# Nanobody substitutions against glycine cleavage system protein H

The target is glycine cleavage system protein H from Clostridia.

Target sequence: MTEHTVLDGYFYTKDDTWVRKTETGSIRFGITDYAQQKLKRIEYLSLPDVGEKVGQFEALGEIESMKAVSELISPLTGQVKAVNGQATDTPSLVNQRPFETGWLLELDCEDFGAQTRALMDAAAYRAYRGQ

Starting nanobody, numbered sequentially along the chain: QVQLVESGGGSVQAGGSLRLSCAASGYTDNIIKMAWFRQAPGKGDERVAVIYTRTGITNYADSVKGRFTISQDNAKNTVYLQMNSLKPEDTALYYCASADRDSSSGTYNNWGQGTQVTVSS

Folding the sequences together gives this model.
Amino acid sequence: MTEHTVLDGYFYTKDDTWVRKTETGSIRFGITDYAQQKLKRIEYLSLPDVGEKVGQFEALGEIESMKAVSELISPLTGQVKAVNGQATDTPSLVNQRPFETGWLLELDCEDFGAQTRALMDAAAYRAYRGQ
Amino acid sequence: QVQLVESGGGSVQAGGSLRLSCAASGYTDNIIKMAWFRQAPGKGDERVAVIYTRTGITNYADSVKGRFTISQDNAKNTVYLQMNSLKPEDTALYYCASADRDSSSGTYNNWGQGTQVTVSS
């Protein structure tokens, strides 16, 4: 039986994304440990361009695993500030360190506090995924 | 080697509609997204719409959201831009671009020559 890691202090979505505020105030997100385990080996990431506007719970890109191409769903409304070049160059980082070097995007979010009302804390996400 | 050819441009009165086409030919198997850009006189380039061809995900610039629709016909390797409720501000050279699986995220490696759209008031 494989358990999955859930970090306290992060926010989560039903689409298996995690969200945290960075030290500079931008919002970083990626997929959860549950999601990377379910997808198996990730082979390609097709992410939006810097400057694109994305909507909360809307598809914004694709994750290609060994089995399928899946939609990546935005946890927040915002504008893309940065894309993780290390992860796009080496997608296995998403499997190995989904919360650290395997992050996907940083967003500028004007109403972050208000938007977190639609997100789960760690305890809620653990309950959601039956942990 | 991918070639992109736009068509469907022309002149139309404000409030009217046009449909642009972008036909892709050559080695198209690795295309993962296609986009429409426009360049108005005296202004920089703007990406107005993008479609991720494998999943059908779309995104739009705020300036055209609700009025323009990007769509695709994968059997013909063609994307379309349906432009409704056209305004004089939409006057521009419209051109398409594609990115294949080998390109970096955020880059387009094939570009069309463009088709002119002119909207008169």
């Amino acid at each position: 039986m494989t358990e999955h890691t859930v970090l306290d202090g992060y926010f989560y979505t039903k689409d298996d994304t995690w969200v945290r505020k960075t030290e500079t105030g931008s919002i970083r997100f990626g997929i959860t440990d549950y999601a990377q385990q379910k997808l198996k080996r990730i082979e390609y990431l097709s992410l939006p361009d810097v400057g694109e506007k994305v909507g909360q719970f809307e598809a914004l890109g694709e994750i290609e695993s060994m089995k399928a191409v899946s939609e990546l769903i935005s946890p927040l409304t915002g504008q893309v500030k940065a894309v993780n070049g290390q992860a796009t160059d080496t997608p296995s980082l998403v499997n190995q360190r989904p919360f650290e070097t395997g992050w996907l995007l940083e967003l500028d979010c004007e109403d972050f506090g208000a938007q977190t009302r639609a997100l789960m804390d760690a305890a809620a996400y653990r309950a959601y995924r039956g942990q | 080697q991918v070639q992109l050819v736009e068509s469907g441009g022309g002149s139309v009165q404000a409030g009217g509609s046009l449909r642009l086409s972008c036909a892709a030919s050559g080695y198209t198997d690795n295309i993962i997204k296609m986009a429409w850009f426009r360049q108005a006189p005296g202004k920089g380039d703007e990406r107005v719409a993008v479609i991720y061809t494998r999943t059908g995900i779309t995104n739009y610039a705020d300036s055209v959201k609700g009025r323009f629709t990007i769509s695709q016909d994968n059997a013909k390797n063609t994307v379309y831009l349906q432009m409704n409720s056209l305004k004089p501000e939409d006057t521009a050279l419209y051109y398409c671009a594609s990115a294949d699986r080998d390109s970096s995220s955020g880059t387009y490696n094939n570009w069309g020559q463009g088709t002119q759209v002119t909207v008169s008031s």

Every structure, gain, loss and neutral effect described here is a computational estimate, not a measurement.

## Candidate 1

Changing the binder's Thr55 to Leu, in CDR2, is predicted to improve binding. Leucine gives up threonine's side-chain hydrogen bond to target Glu62 but keeps the backbone one, and reaches target Val69, Ser70 and Glu71. The broader packing probably outweighs both that sacrifice and the loss of binder Arg54's salt bridge to Glu62. This design becomes the baseline.

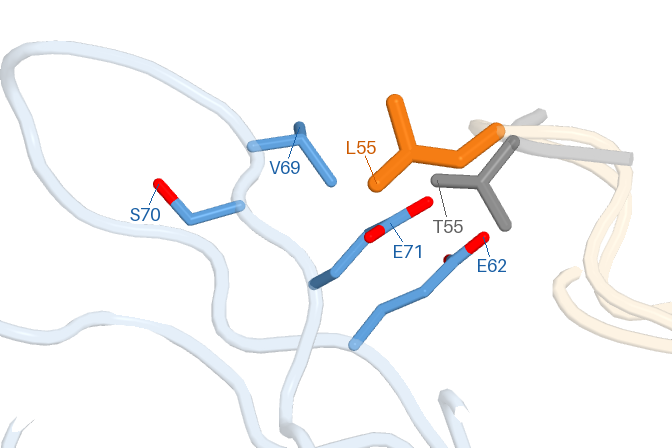
Thr55 to Leu (old side chain gray, new orange) beside target Glu62, Val69, Ser70 and Glu71 (blue). These views use one predicted model apiece and draw its polar contacts as dashes; the discussion ignores those that don't recur across predictions.

## Candidate 2

With Tyr52 to Phe in CDR2, predicted binding is essentially unchanged. Both rings lie against target Ser46, Leu47 and Glu62, and phenylalanine adds Gly61, so the hydroxyl appears dispensable. The baseline keeps tyrosine.

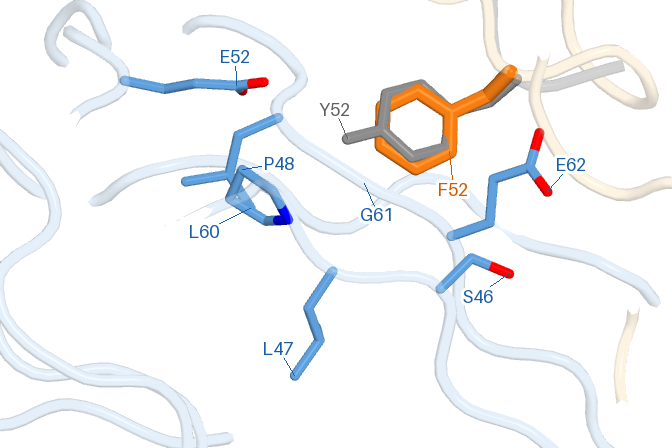
Tyr52 to Phe, with target Ser46, Leu47, Gly61 and Glu62.

## Candidate 3

Ile32 to Ser in CDR1, with Thr53 to Pro, Arg54 to Met and Ile57 to Lys in CDR2, gives a large predicted loss. The variant cannot be placed reliably on the target. Possible causes include removing Arg54's salt bridge to target Glu64 and putting polar groups where the isoleucines meet target Tyr44, Ala59 and Glu71.

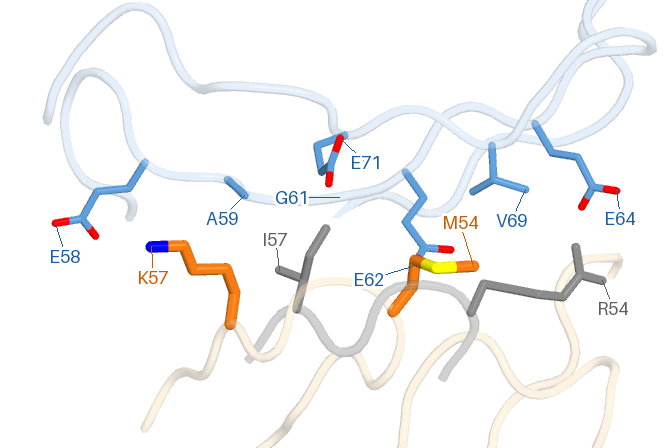
Ile57 to Lys and Arg54 to Met near target Ala59, Glu62, Glu64 and Glu71.

## Candidate 4

Combining Ile32 to Leu, Tyr52 to Phe and the CDR3 substitutions Ala99 to Phe and Gly106 to Asn is predicted to be helpful. Whereas glycine only grazes target Asp49, Asn106 hydrogen-bonds to the target's Pro48 backbone and rests against its Val83 and Thr88. Phe52 gains target Leu60 and Gly61, Leu32 stays on target Tyr44, and Phe99 just brushes target Leu45. Asn106 is a plausible contributor, but its effect is not isolated. All four enter the baseline.

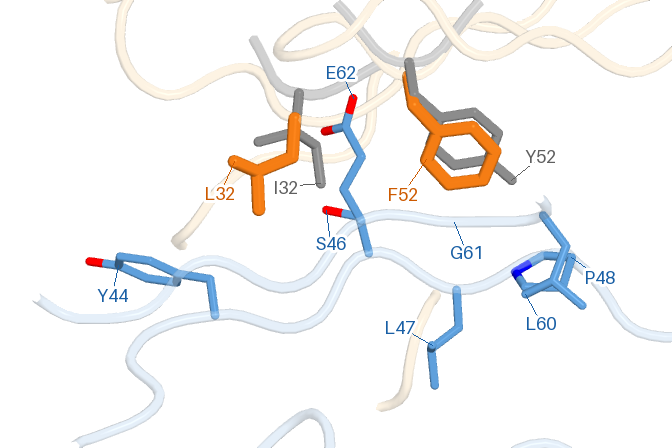
Tyr52 to Phe and Ile32 to Leu, with target Tyr44, Leu47, Leu60 and Glu62.

## Candidate 5

Arg101 to Leu and Tyr108 to Arg, both in CDR3, are expected to make a much weaker binder. No dependable bound structure emerges. Leucine cannot reproduce Arg101's salt bridge to target Glu64, and the ring lying on target Asp49 is gone too; either change could be responsible.

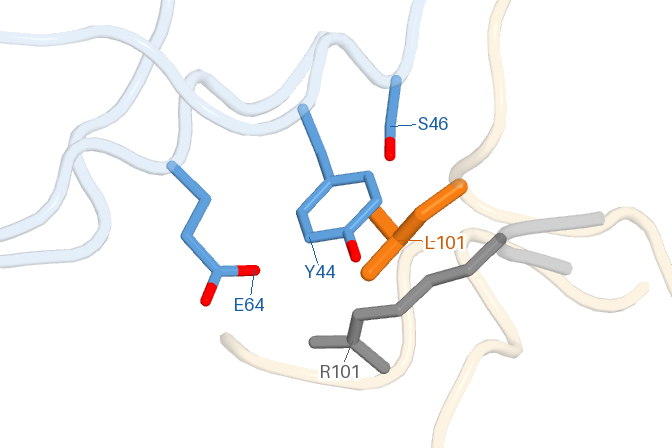
Arg101 to Leu, overlaid on the baseline pose, near target Tyr44, Ser46 and Glu64.

## Candidate 6

Tyr108 to Phe alone is predicted to impair binding. Without the hydroxyl, the hydrogen bond to target Asp49 disappears and the ring hardly reaches that residue. The hydroxyl probably anchors the ring to the carboxylate.

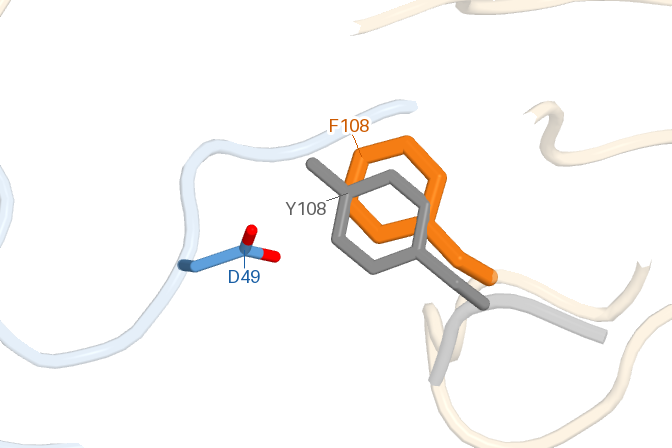
Tyr108 to Phe beside target Asp49.

## Candidate 7

Predicted binding is reduced by Phe52 to Thr. Threonine gains a hydrogen bond to target Glu62 but abandons Ser46, Leu47, Leu60 and Gly61, while binder Arg54 loses its backbone hydrogen bond to Glu62. This patch seems to prefer a broad ring to a small polar group.

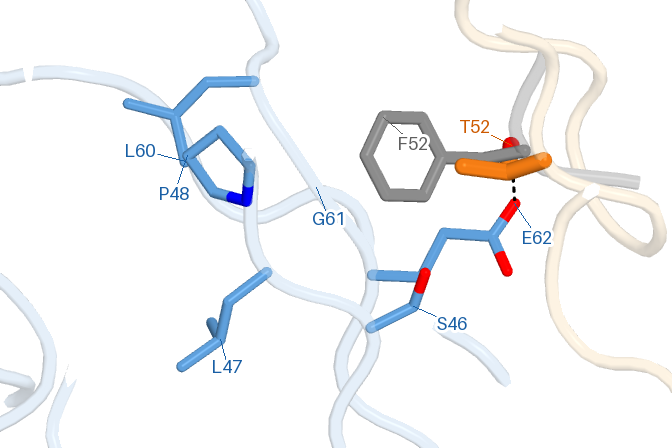
Phe52 to Thr, with target Ser46, Leu47, Leu60 and Glu62.

## Candidate 8

Arg54 to Gln, together with Arg101 to Ser, Ser104 to Asn and Ser105 to Phe in CDR3, is predicted to be very harmful. The binding geometry becomes uncertain. Both arginines pair with target Glu64 in the baseline, so lost positive charge is a likely factor, though the serine replacements may also matter.

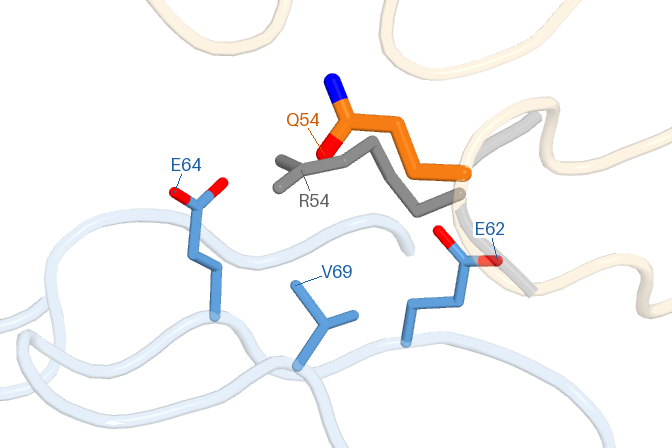
Arg54 to Gln, overlaid on the baseline pose, near target Glu62, Glu64 and Val69.

## Candidate 9

Lys33 to Phe in CDR1, plus Arg101 to Val, Ser105 to Tyr and Tyr108 to His, sharply reduces predicted binding. With no trustworthy placement, the new contacts are unknown. Nonpolar replacements cannot maintain the salt bridges from Lys33 to target Asp49 and from Arg101 to target Glu64, which may explain the loss.

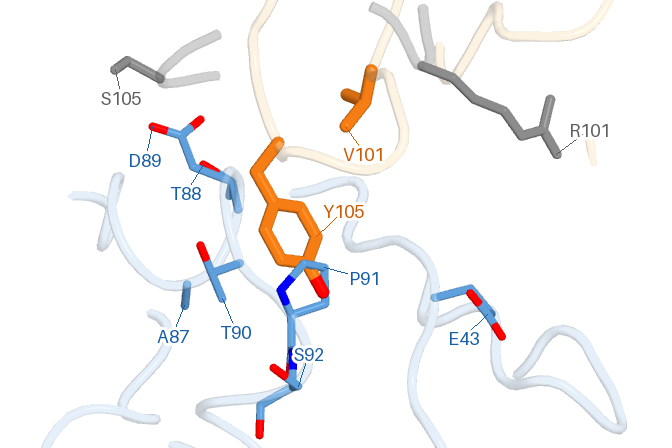
Ser105 to Tyr and Arg101 to Val, overlaid on the baseline pose, with target Glu43, Thr88 and Asp89.

## Candidate 10

Ser105 to Gly brings a predicted gain and joins the baseline. The contacts do not explain it: the backbone hydrogen bond to target Asp89 persists, and binder Ile57 loses contact with target Gly61. Glycine may let the loop bend with less strain.

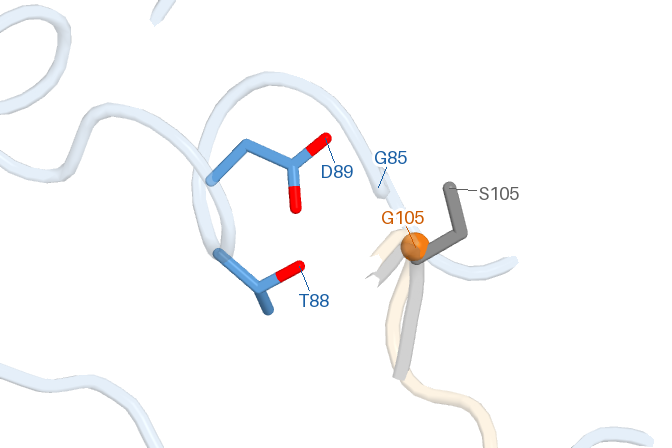
Ser105 to Gly beside target Gly85, Thr88 and Asp89.

## Candidate 11

Val50 to Thr and Leu55 to Ile in CDR2, with Asn106 to His and Tyr108 to Met, are predicted to impair binding severely. The complex cannot be modelled with confidence. Disturbing the hydrogen bonds to target Pro48 and Asp49, or Leu55's packing, could each contribute.

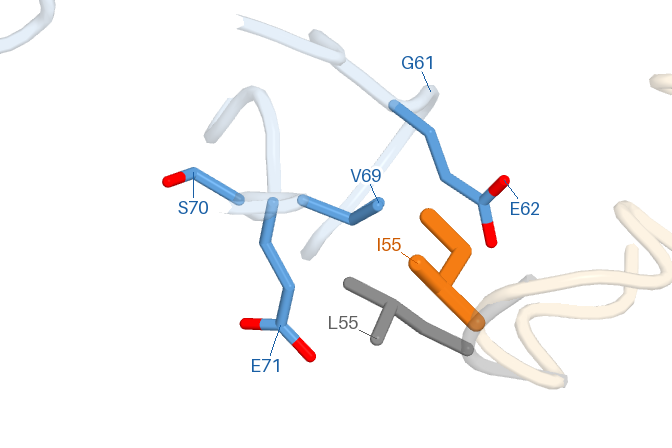
Leu55 to Ile, overlaid on the baseline pose, near target Glu62, Val69 and Glu71.

## Candidate 12

With Thr53 to Arg and Phe99 to Leu, the design is expected to be a stronger binder, and it becomes the baseline. Arg53, like threonine, only skims target Glu62, and Leu99 loses phenylalanine's faint contacts with target Leu45 and Ser46. Binder Ile57 regains target Gly61. These contacts explain little; added positive charge near an acidic surface might help.

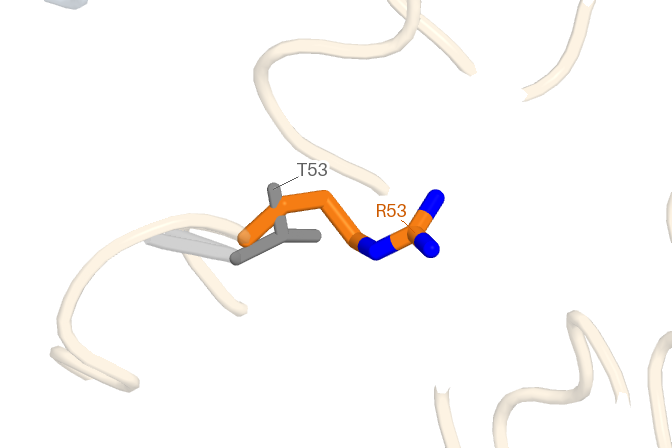
Thr53 to Arg, with no target residue close enough to draw.

## Candidate 13

Reverting Leu55 to Thr is predicted to be harmful. The side-chain hydrogen bond to target Glu62 returns, but contact with target Val69, Ser70 and Glu71 goes. As in candidate 1, packing appears to be worth more here.

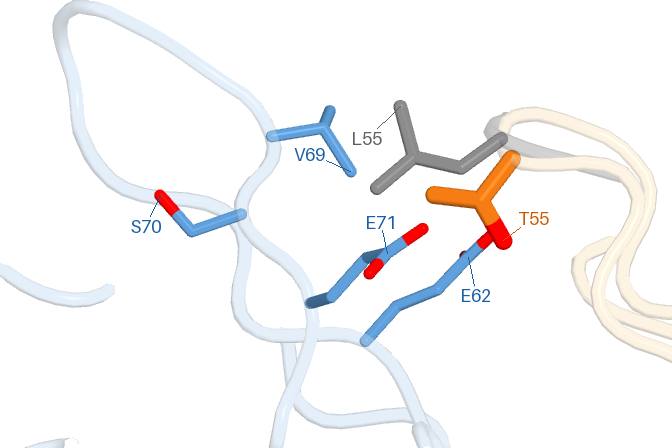
Leu55 to Thr, with target Glu62, Val69, Ser70 and Glu71.

## Candidate 14

Ile57 to Tyr with Asn106 to Ser produces a large predicted loss. Tyrosine hydrogen-bonds to the target's Ala59 backbone but leaves its Gly61 and Glu71. The shorter serine still meets target Thr88, but lacks asparagine's hydrogen bonds and its contact with target Val83. Binder framework residue Arg47 also loses contacts with target Asp49, Val50 and Glu52, so the damage may be spread across the interface.

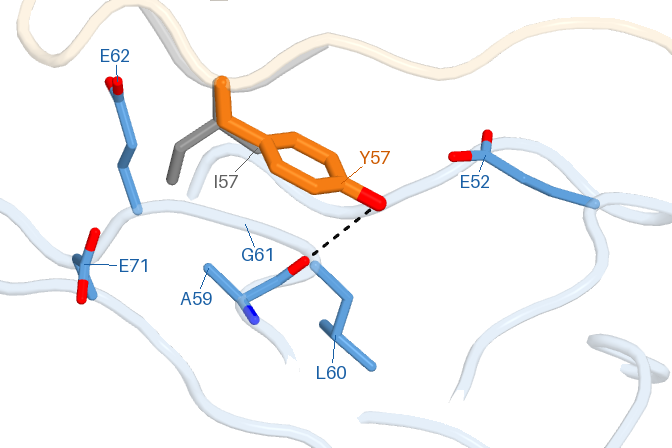
Ile57 to Tyr near target Ala59, Leu60, Gly61 and Glu71.

## Candidate 15

After Gly56 to Lys in CDR2 and Asn106 to Met, predicted binding is greatly reduced. Position 56 remains at the fringe of target Glu62. Methionine lies against target Leu47 and Thr88, but the hydrogen bonds to target Pro48 and Thr88 vanish, as does binder Arg47's to target Val50. This again suggests a role for Asn106's amide, although replacing glycine could also strain CDR2.

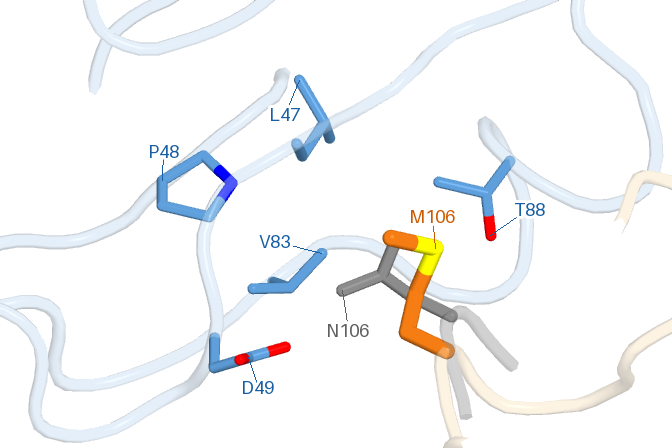
Asn106 to Met, with target Leu47, Pro48, Val83 and Thr88.

## Candidate 16

Leu32 to Tyr and Lys33 to Arg are expected to give a far weaker binder. The contacts offer no clear reason: arginine keeps lysine's salt bridge to target Asp49 and hydrogen bond to the target's Leu47 backbone, while tyrosine settles against target Tyr44. The extra bulk may fit poorly.

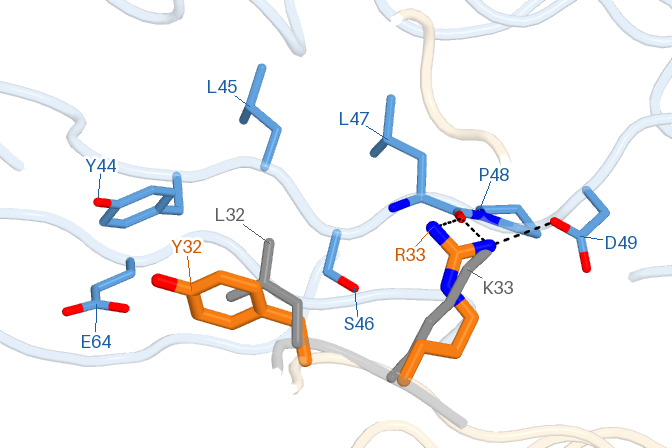
Lys33 to Arg and Leu32 to Tyr near target Tyr44, Leu47 and Asp49.

## Candidate 17

Changing binder Val50 to Phe results in a predicted loss. The ring presses against target Pro48, Asp49 and Glu52, a patch valine scarcely reaches. However, binder Arg47 loses its packing against Asp49 and its hydrogen bond to the target's own Val50, and binder Phe52 loses target Leu60. The ring probably crowds useful neighbors.

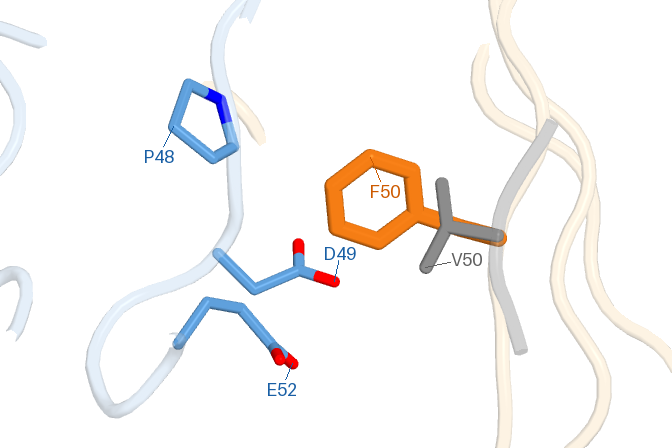
Val50 to Phe beside target Pro48, Asp49 and Glu52.

## Candidate 18

Arg53 to Lys, Gly56 to Asn, Ser104 to Leu and Tyr108 to Trp are together predicted to be harmful. Tryptophan preserves the hydrogen bond and packing at target Asp49, Leu104 meets target Asp89, and positions 53 and 56 stay peripheral. Binder Asn59 trades packing for a hydrogen bond at target Glu52. None of this clearly accounts for the loss.

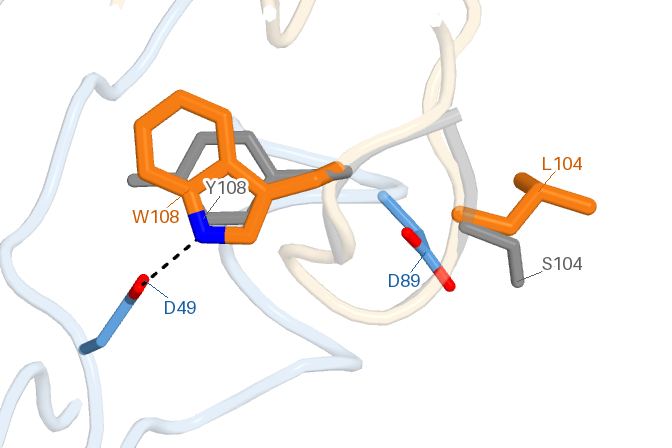
Tyr108 to Trp and Ser104 to Leu, with target Asp49 and Asp89.

## Final design

Candidate 12 is the best overall, with a large predicted gain over the start. It carries Ile32 to Leu, Tyr52 to Phe, Thr53 to Arg, Thr55 to Leu, Ala99 to Leu, Ser105 to Gly and Gly106 to Asn.

Final sequence: QVQLVESGGGSVQAGGSLRLSCAASGYTDNILKMAWFRQAPGKGDERVAVIFRRLGITNYADSVKGRFTISQDNAKNTVYLQMNSLKPEDTALYYCASLDRDSSGNTYNNWGQGTQVTVSS

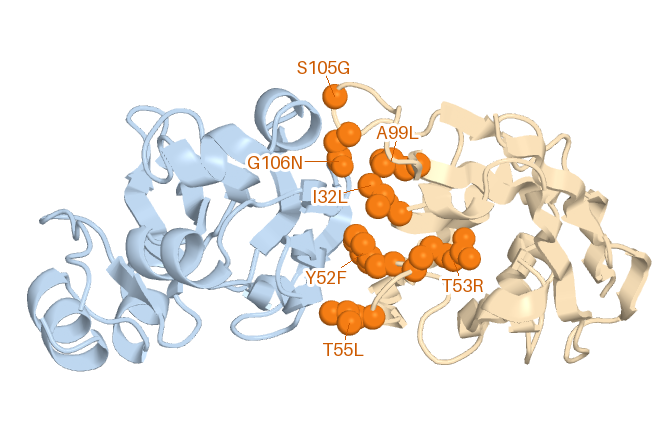
The final complex, with the target pale blue, the binder pale orange and side chains that differ from the start as orange spheres.

## What the predictions favor

The predictions favor positive charges facing the target's acidic residues: binder Lys33 and Arg47 at target Asp49, Arg47 also at target Glu52, and Arg54 and Arg101 at target Glu64. This rests on modelled contacts and combined substitutions, so their individual contributions are uncertain.

Single substitutions give firmer guidance. They favor an aromatic ring at binder position 52, leucine at 55 to reach target Val69 through Glu71, glycine at 105, and a hydrogen-bonding tyrosine at 108 facing target Asp49. Combined substitutions also support keeping the binder's aliphatic Ile57 and its Asn106, whose amide engages the target backbone.

The changes to avoid are removing the salt-bridging charges, trading packing at 52 or 55 for a threonine hydrogen bond, and adding bulk at binder position 50 or at 32 and 33 together.